Mutating a minibinder against an Actinomycetes cysteine dioxygenase

The starting design is a helical minibinder of 70 residues, modelled against a cysteine dioxygenase from Actinomycetes. Nothing here is tested at the bench: the structures and all effects on binding are computed.

Target sequence: MTATFPTSSRLTSTAPALRQRRPGPQTARAALAQYLARRDPLQDVDLTFPERTWVRVEQGVDADIWLITWPVGSSTGWHDHGSASGAFVVLEGALTEYVWTGVATATTLASPGVQEFDGSHIHDVVNHGTRTAVSLHAYAPSLAAMTRYELVRGRLQVTSVEQRGETW

Starting binder: MTDEELRRYEAGLPPELRETFRRLLAKHGDAFRAHLRRMQERAQREAGDDPRKLAEAARRYRGFLHPPPF

In silico complex, binder last:
Amino acid sequence: MTATFPTSSRLTSTAPALRQRRPGPQTARAALAQYLARRDPLQDVDLTFPERTWVRVEQGVDADIWLITWPVGSSTGWHDHGSASGAFVVLEGALTEYVWTGVATATTLASPGVQEFDGSHIHDVVNHGTRTAVSLHAYAPSLAAMTRYELVRGRLQVTSVEQRGETW
Amino acid sequence: MTDEELRRYEAGLPPELRETFRRLLAKHGDAFRAHLRRMQERAQREAGDDPRKLAEAARRYRGFLHPPPF
């Protein structure tokens, strides 16, 4: 018996109901858990490179998974994820997530901390720690759009709206 | 990576990535050379003997030359 995932709607009147299809991940968090059950992403990360790096380790219509390194002091800046829901897990070190709800609220996540969010989530993720952090991020559905913001006089102001294929 | 290897690597990049490549090389020197070698080794390990898989993996592992997605 394999682990269950959301199934396609391919069941026909002639198909036996006896055979269970492997469903895909139902959430971004489930996608991360399933990936980590079969892969160890830390084997080949470069913890010494002084810029933020990223690799999209899985890509599909149902989910994207990204592996990201975070030198000390590096950040995403304020952004959202369009209509995508997401999750990230810290695999090494610690990351501080600032979430915007009219005010910035900070939470620090250390390995193996997991954060989940829906399509309304606006955040800025920063490495305030003392060494390079590593995180794994999933988006479900696949990340297609992003709005970036700058905090100006207590308000977030849009600085760009981006679609996949333009810059990433 | 040797200087010759770096020149070959740059020549194989899409043109739009070459400015970023040169900037990171100038800024980080040996750290950038070491990072590229590690990414090439990772791509090779994933691909084994299959040249199409190598091309696909190499594209993924050089993704950081684009602006970060977030």

Binder helix 2 meets the target's F49–E51 loop through L24, K27 and H28. On helix 3, F32 and H35 lie against target F49, while H35, R38, R42 and R45 face the acidic target residues D44 and D46. Helix 4 rests Y61 and F64 on the target's T53–V55 strand. The binder's tail runs past target W54 and places F70 in a pocket lined by target residues including W66, I68, H79 and Y139.

Mutations are always in the binder. Each trial is compared with the reference, the best design so far, which is initially the starting design.

1. H35P+P69L+F70Q. H35 hydrogen-bonds to target D46 and touches target F49 and T53, P69 sits among target W54, W66 and W168, and F70 occupies the pocket. Predicted binding is about the same, and the reference stays. The binder shifts, with P35 against target F49 and P50, L69 against target W54, M146 and W168, and Q70 only grazing the pocket. Contacts in the new pose may offset those lost.

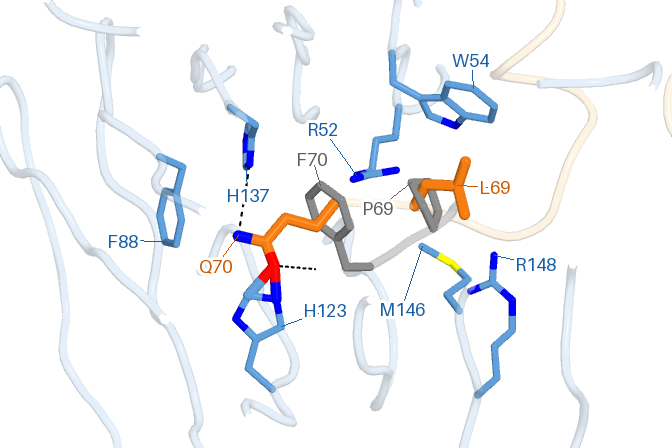
F70Q and P69L near target R52, W54 and M146, with the old binder laid onto the new pose, old side chains gray, new ones orange and target residues blue. In every panel, a dashed line is a polar contact in that particular model; the description keeps to bonds found in a majority of the models.

2. L24F+H35N. L24 touches target E51, and H35 sits among target D46, F49 and T53. The predicted effect is strongly negative, and neither mutation is kept. The variant cannot be placed reliably on the target, so there are no new contacts to interpret and the two effects cannot be separated.

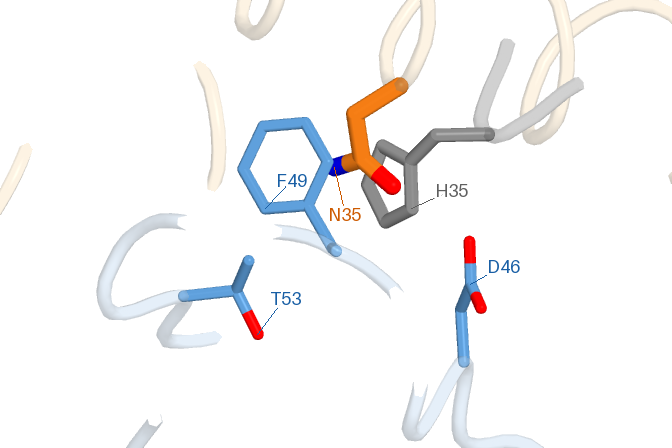
H35N with target D46, F49 and T53.

3. R38K+G63A+P68S. R38 forms a salt bridge with target D46, G63 brushes target W54, and P68 rests on target R52 and W54 with a backbone hydrogen bond to target R148. The variant is predicted to bind more tightly and becomes the reference. K38 keeps the salt bridge and hydrogen-bonds to target T48, the A63 backbone bonds to target W54, and S68 adds a hydrogen bond to target R52. Together these polar contacts may outweigh what P69 and F70 lose, though no single mutation can take the credit.

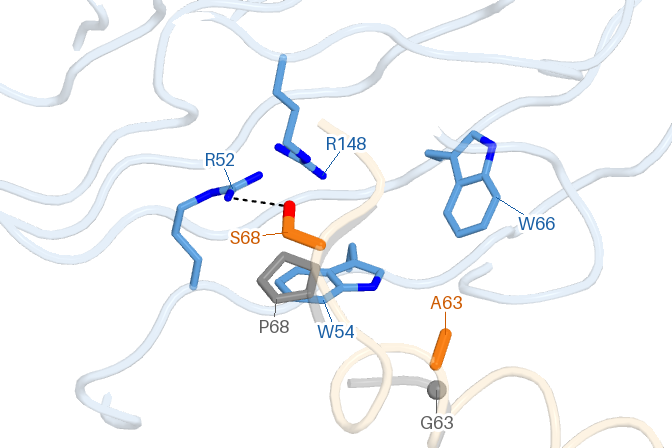
P68S and G63A beside target R52, W54 and R148.

4. R42F. R42 lies against target D44 and V45 and hydrogen-bonds to their backbone. The predicted effect is positive, and F42 is carried forward. The ring covers the same two residues without the hydrogen bonds, while binder R45 gains a bond to the backbone of target Q43. Despite the nearby acids, this spot may suit a flat nonpolar group, which is easier to remove from water than a charged one.

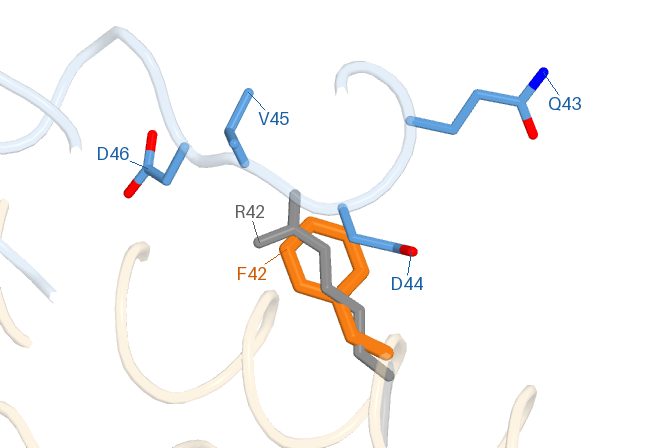
R42F alongside target Q43, D44, V45 and D46.

5. H28M+R60W. H28 lies along target F49, P50 and E51 and hydrogen-bonds to the glutamate, while R60 only skims the target's W54–V57 strand. This pair is predicted to bind much more weakly and is dropped. M28 makes no hydrogen bond, W60 leans on target V57, and the binder moves, losing contacts with target T53, W54 and V55. Either the missing polar anchor or the bulky indole could be responsible.

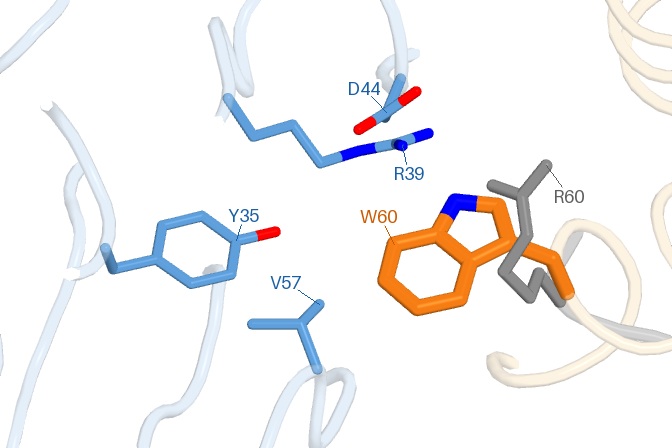
R60W with target Y35, R39, D44 and V57, the old binder laid onto the new pose.

6. H28Y+H35F+P69L. H28 and H35 hydrogen-bond to target E51 and D46 respectively, and P69 nestles among target W54, W66 and W168. The effect on predicted binding is large and negative, so the reference stands. No dependable arrangement of the complex emerges. Phenylalanine cannot reproduce the hydrogen bond of H35, which is one possible cause among three simultaneous changes.

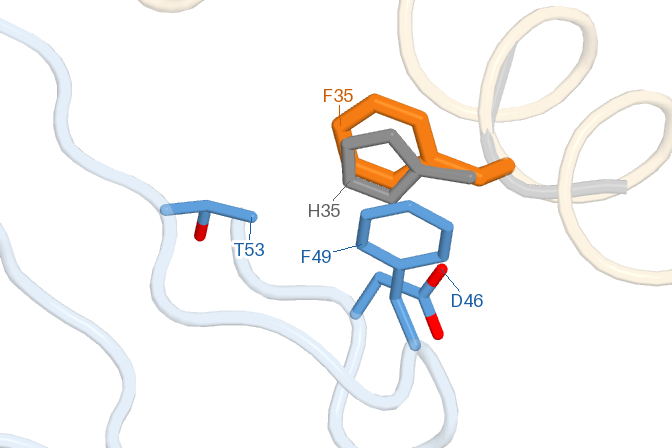
H35F with target D46, F49 and T53, the variant laid onto the earlier design's pose.

7. H35N. H35 bonds to target D46 while its ring touches target F49 and T53. On its own, this mutation is predicted to make the design bind far more weakly, and it is discarded. N35 retains the hydrogen bond and the contact with target F49 but no longer rests on target T53. A hydrogen bond alone therefore seems insufficient, and the ring's shape probably matters. This mutation may also explain much of trial 2.

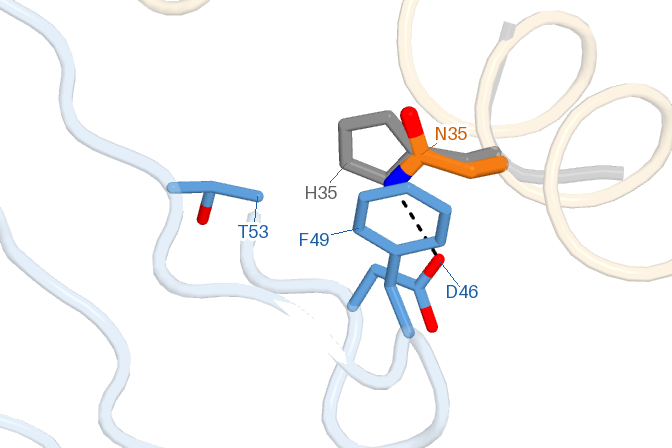
H35N amid target D46, F49 and T53.

8. H28L+F70W. H28 holds the target's F49–E51 loop, and F70 contacts target W66, I68, H79, Y139 and L143. The variant is predicted to bind more weakly and is set aside. L28 loses both the contact and the hydrogen bond with target E51. W70 touches more of the pocket and hydrogen-bonds to target Y139, so either these gains fail to cover the loss at position 28 or the larger ring has a cost of its own.

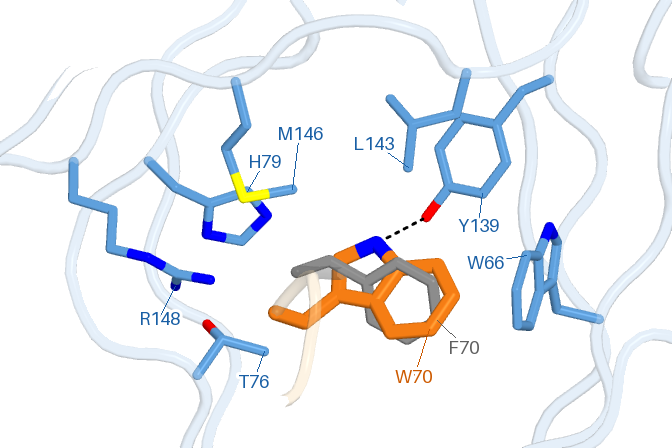
F70W among target W66, T76, H79, Y139 and M146.

9. H28Y. H28 contacts target F49, P50 and E51, with a hydrogen bond to the last. The predicted effect is negative, and histidine stays. Y28 keeps all of these interactions, so the contacts do not explain the result. One possibility is that the longer side chain fits the loop less comfortably.

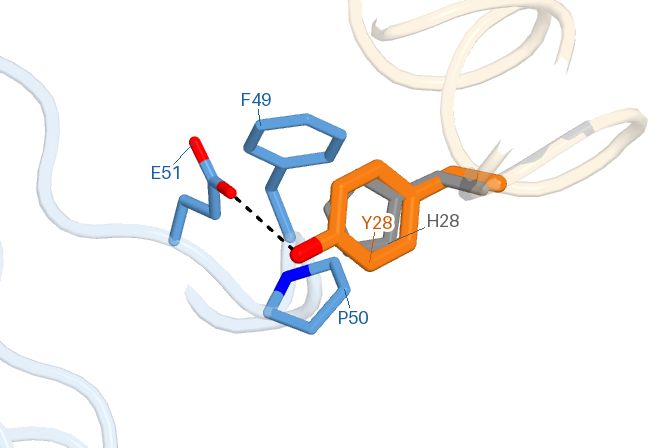
H28Y against target F49, P50 and E51.

10. S68A. S68 hydrogen-bonds to target R52, touches target W54 and bonds through its backbone to target R148. Predicted binding hardly changes, and the reference keeps serine. A68 loses only the bond to target R52, which suggests that the hydroxyl contributes little and is probably not the source of the gain in trial 3.

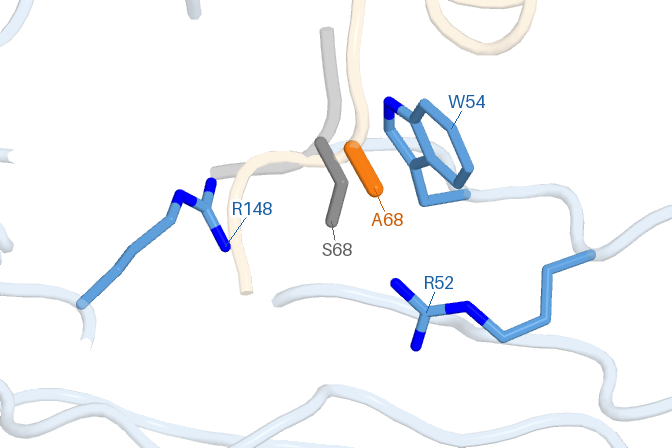
S68A with target R52, W54 and R148.

11. P67N. P67 rests against target T167. The predicted effect is roughly neutral, so proline remains. N67 keeps that contact and adds a hydrogen bond between its backbone and that of target T167. The new bond may merely compensate for the rigidity that proline gives the tail.

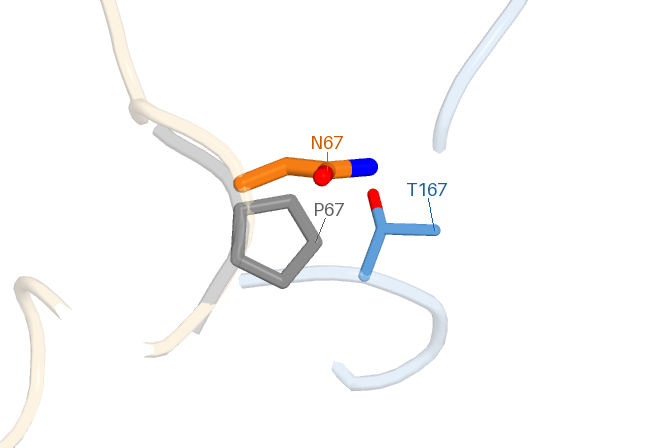
P67N next to target T167.

12. Y61H+H66I. Y61 lies on target V55, and H66 makes only glancing contact with target W54. Together they are predicted to make the design bind more weakly, and neither is kept. H61 still touches target V55, and I66 reaches target T167 and W168, but binder P67 and P69 lose contact with target T167 and W66 respectively. A smaller, more polar ring on the valine or a disturbed tail could account for the decline.

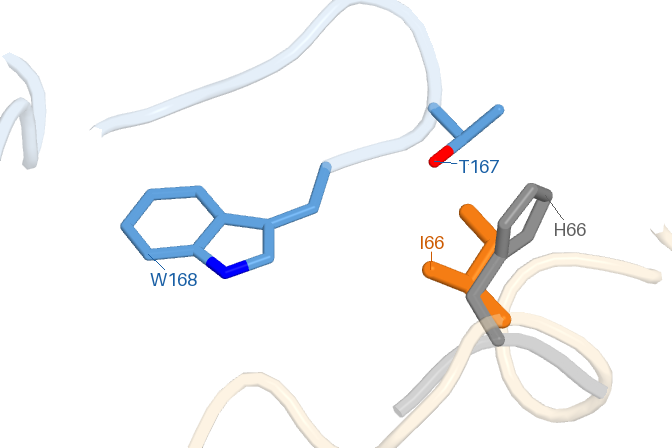
H66I beside target T167 and W168.

13. M39R+A63D. M39 scarcely reaches target D46, while A63 touches target W54 and bonds to it through the backbone. The pair is predicted to bind more tightly and enters the reference. Binder R39 hydrogen-bonds to the backbone of target W54, and D63 stays against that tryptophan without the earlier bond. Binder P69 also regains its backbone bond to target R148. Arginine's reach may help by tying helix 3 to the target strand, but its contribution is not isolated.

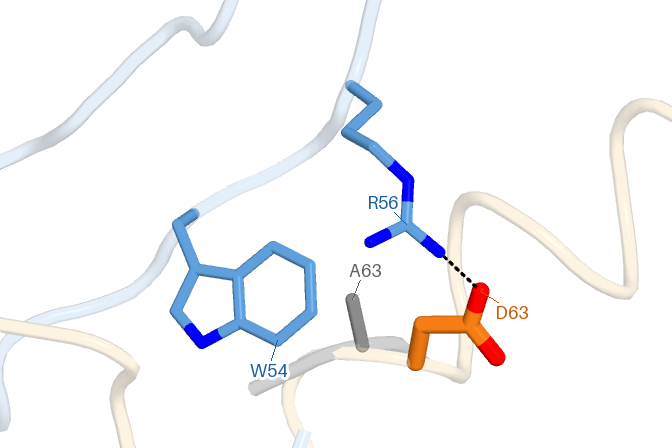
A63D near target W54 and R56.

14. F42R+F70H. F42 covers target D44 and V45, and F70 fills the pocket. The predicted effect is negative, leaving the reference unchanged. R42 hydrogen-bonds to the backbone of target D44. H70 bonds to target Y139 but loses target W66, T76, L143 and M146. Both sites exchange a nonpolar ring for a hydrogen-bonding group, apparently a poor trade at one or both.

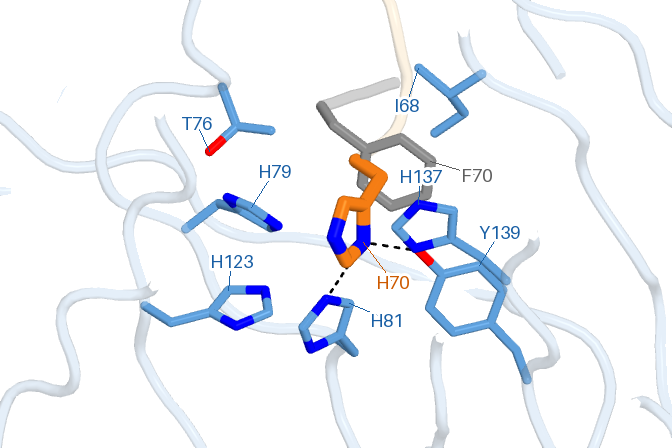
F70H among target I68, H79, H137 and Y139.

15. H35K. H35 hydrogen-bonds to target D46 and fits against target F49 and T53. The lysine variant is predicted to bind much more weakly and is rejected. K35 keeps these neighbours, forms a salt bridge with target D46 and hydrogen-bonds to target T53, yet binder K38 loses its own bridge to that aspartate. The lysines may compete for it, and a flexible chain may replace a compact ring poorly.

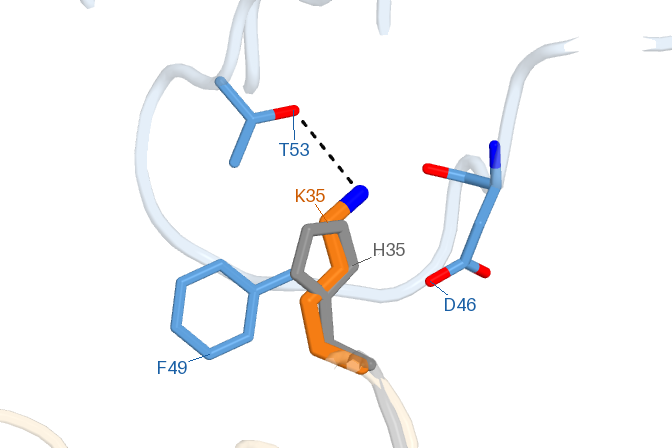
H35K with target D46, F49 and T53.

16. F42K+P67Y+F70W. F42 lies over target D44 and V45, P67 lightly brushes target W54, T167 and W168, and F70 sits in the pocket. The combination has a negative predicted effect and is not kept. K42 bonds to the backbone of target D44 but leaves target V45, Y67 finds no firm contact, and W70 lacks the contacts with target T76 and M146. Reduced nonpolar packing is a plausible cause, and the extra contacts tryptophan makes in trial 8 do not recur.

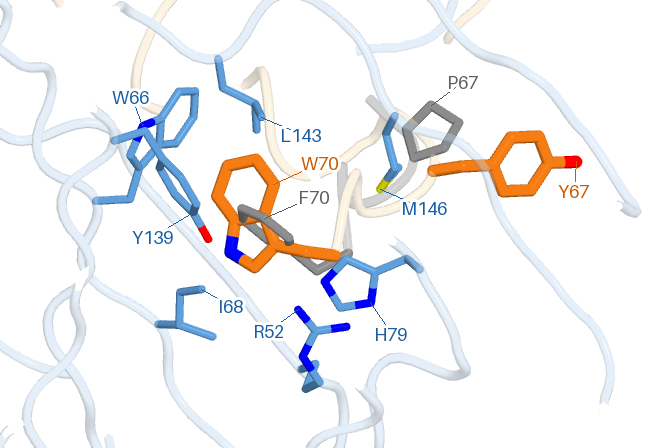
F70W and P67Y with target R52, W66, H79, Y139 and M146.

17. R60V+D63E+P67H. R60 hydrogen-bonds to the backbone of target R56, D63 rests on target W54, and P67 is only loosely engaged. The design is predicted to bind more weakly, so the reference holds. E63 gains a salt bridge with target R56 and a backbone bond to target W54, and H67 meets target T167. However, V60 loses the arginine's bond, and binder P69 and F70 lose backbone bonds to target R148 and R52. These losses may outweigh the gains.

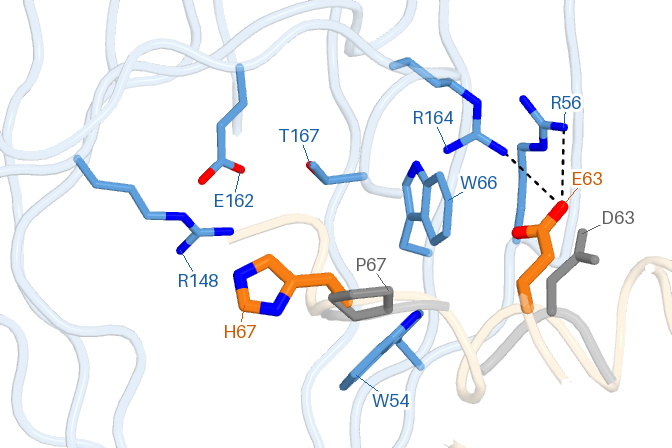
P67H and D63E near target W54, R56, R148 and T167.

18. K38R+R45M+R59Q. K38 forms a salt bridge with target D46, R45 pairs with target D44 and bonds to the backbone of target Q43, and R59 just reaches target Q59. The predicted effect is negative, and all three are dropped. R38 touches target D46 without a salt bridge, M45 only grazes target Q43, and binder Q59 has no lasting partner. Lost charge pairing along the acidic loop is the likeliest reason.

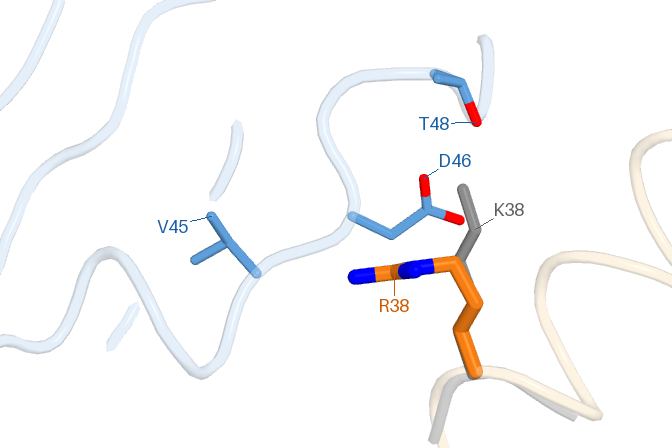
K38R beside target V45, D46 and T48.

19. F42R. F42 lies against target D44 and V45. With arginine restored, the design is predicted to bind more weakly, and phenylalanine stays. R42 touches both residues and adds hydrogen bonds to their backbone, with no contact changes elsewhere. This mirrors trial 4 and supports the inference that nonpolar cover is worth more here than those bonds.

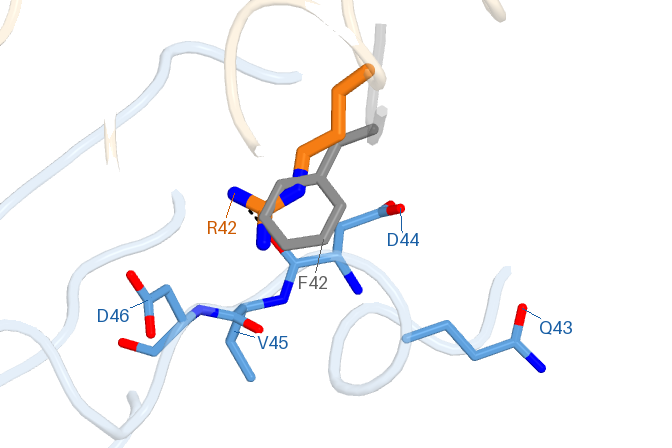
F42R alongside target Q43, D44, V45 and D46.

The best design is the reference from trial 13, which carries R38K+M39R+R42F+G63D+P68S relative to the start. It is predicted to bind much more tightly than the starting design, and its interface is modelled with confidence.

Final binder: MTDEELRRYEAGLPPELRETFRRLLAKHGDAFRAHLRKRQEFAQREAGDDPRKLAEAARRYRDFLHPSPF

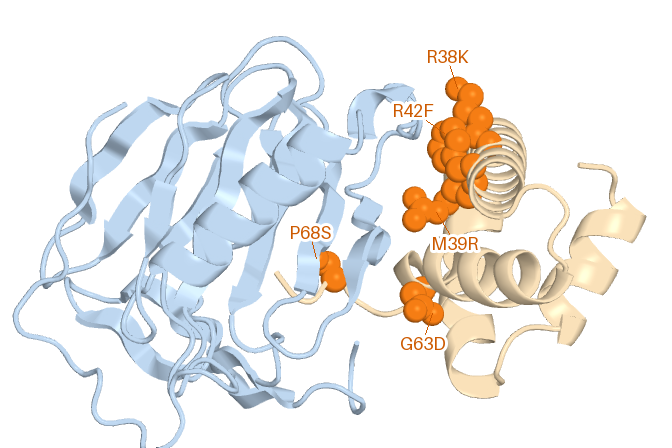
The whole final complex, with the target pale blue, the binder pale orange and side chains that differ from the start as orange spheres.

Around the target's D46–T53 stretch, the predictions favor histidine at binder positions 28 and 35, where a compact ring both packs against target F49 and hydrogen-bonds to an acid. Asparagine or lysine at 35 carries a large predicted cost, and tyrosine at 28 is also unfavorable. Proline at 35 is tolerated in one combination, with a shifted pose.

Along the target's acidic Q43–D46 loop, they favor phenylalanine over arginine at binder position 42, flanked by the salt-bridging K38 and R45. Binder R39, R60, Y61, D63 and F64 hold the target strand through packing and bonds to its backbone. Among these, only F42 is tested alone.

In the tail, binder positions 67 and 68 tolerate asparagine and alanine respectively. The favored design keeps P69 among the target's tryptophans and F70 in the pocket. No variant replacing either improves predicted binding, although each includes other mutations. Overall, the predictions argue against giving up the salt bridges on helix 3, and against trading a well-fitted ring for more bulk or an extra hydrogen bond.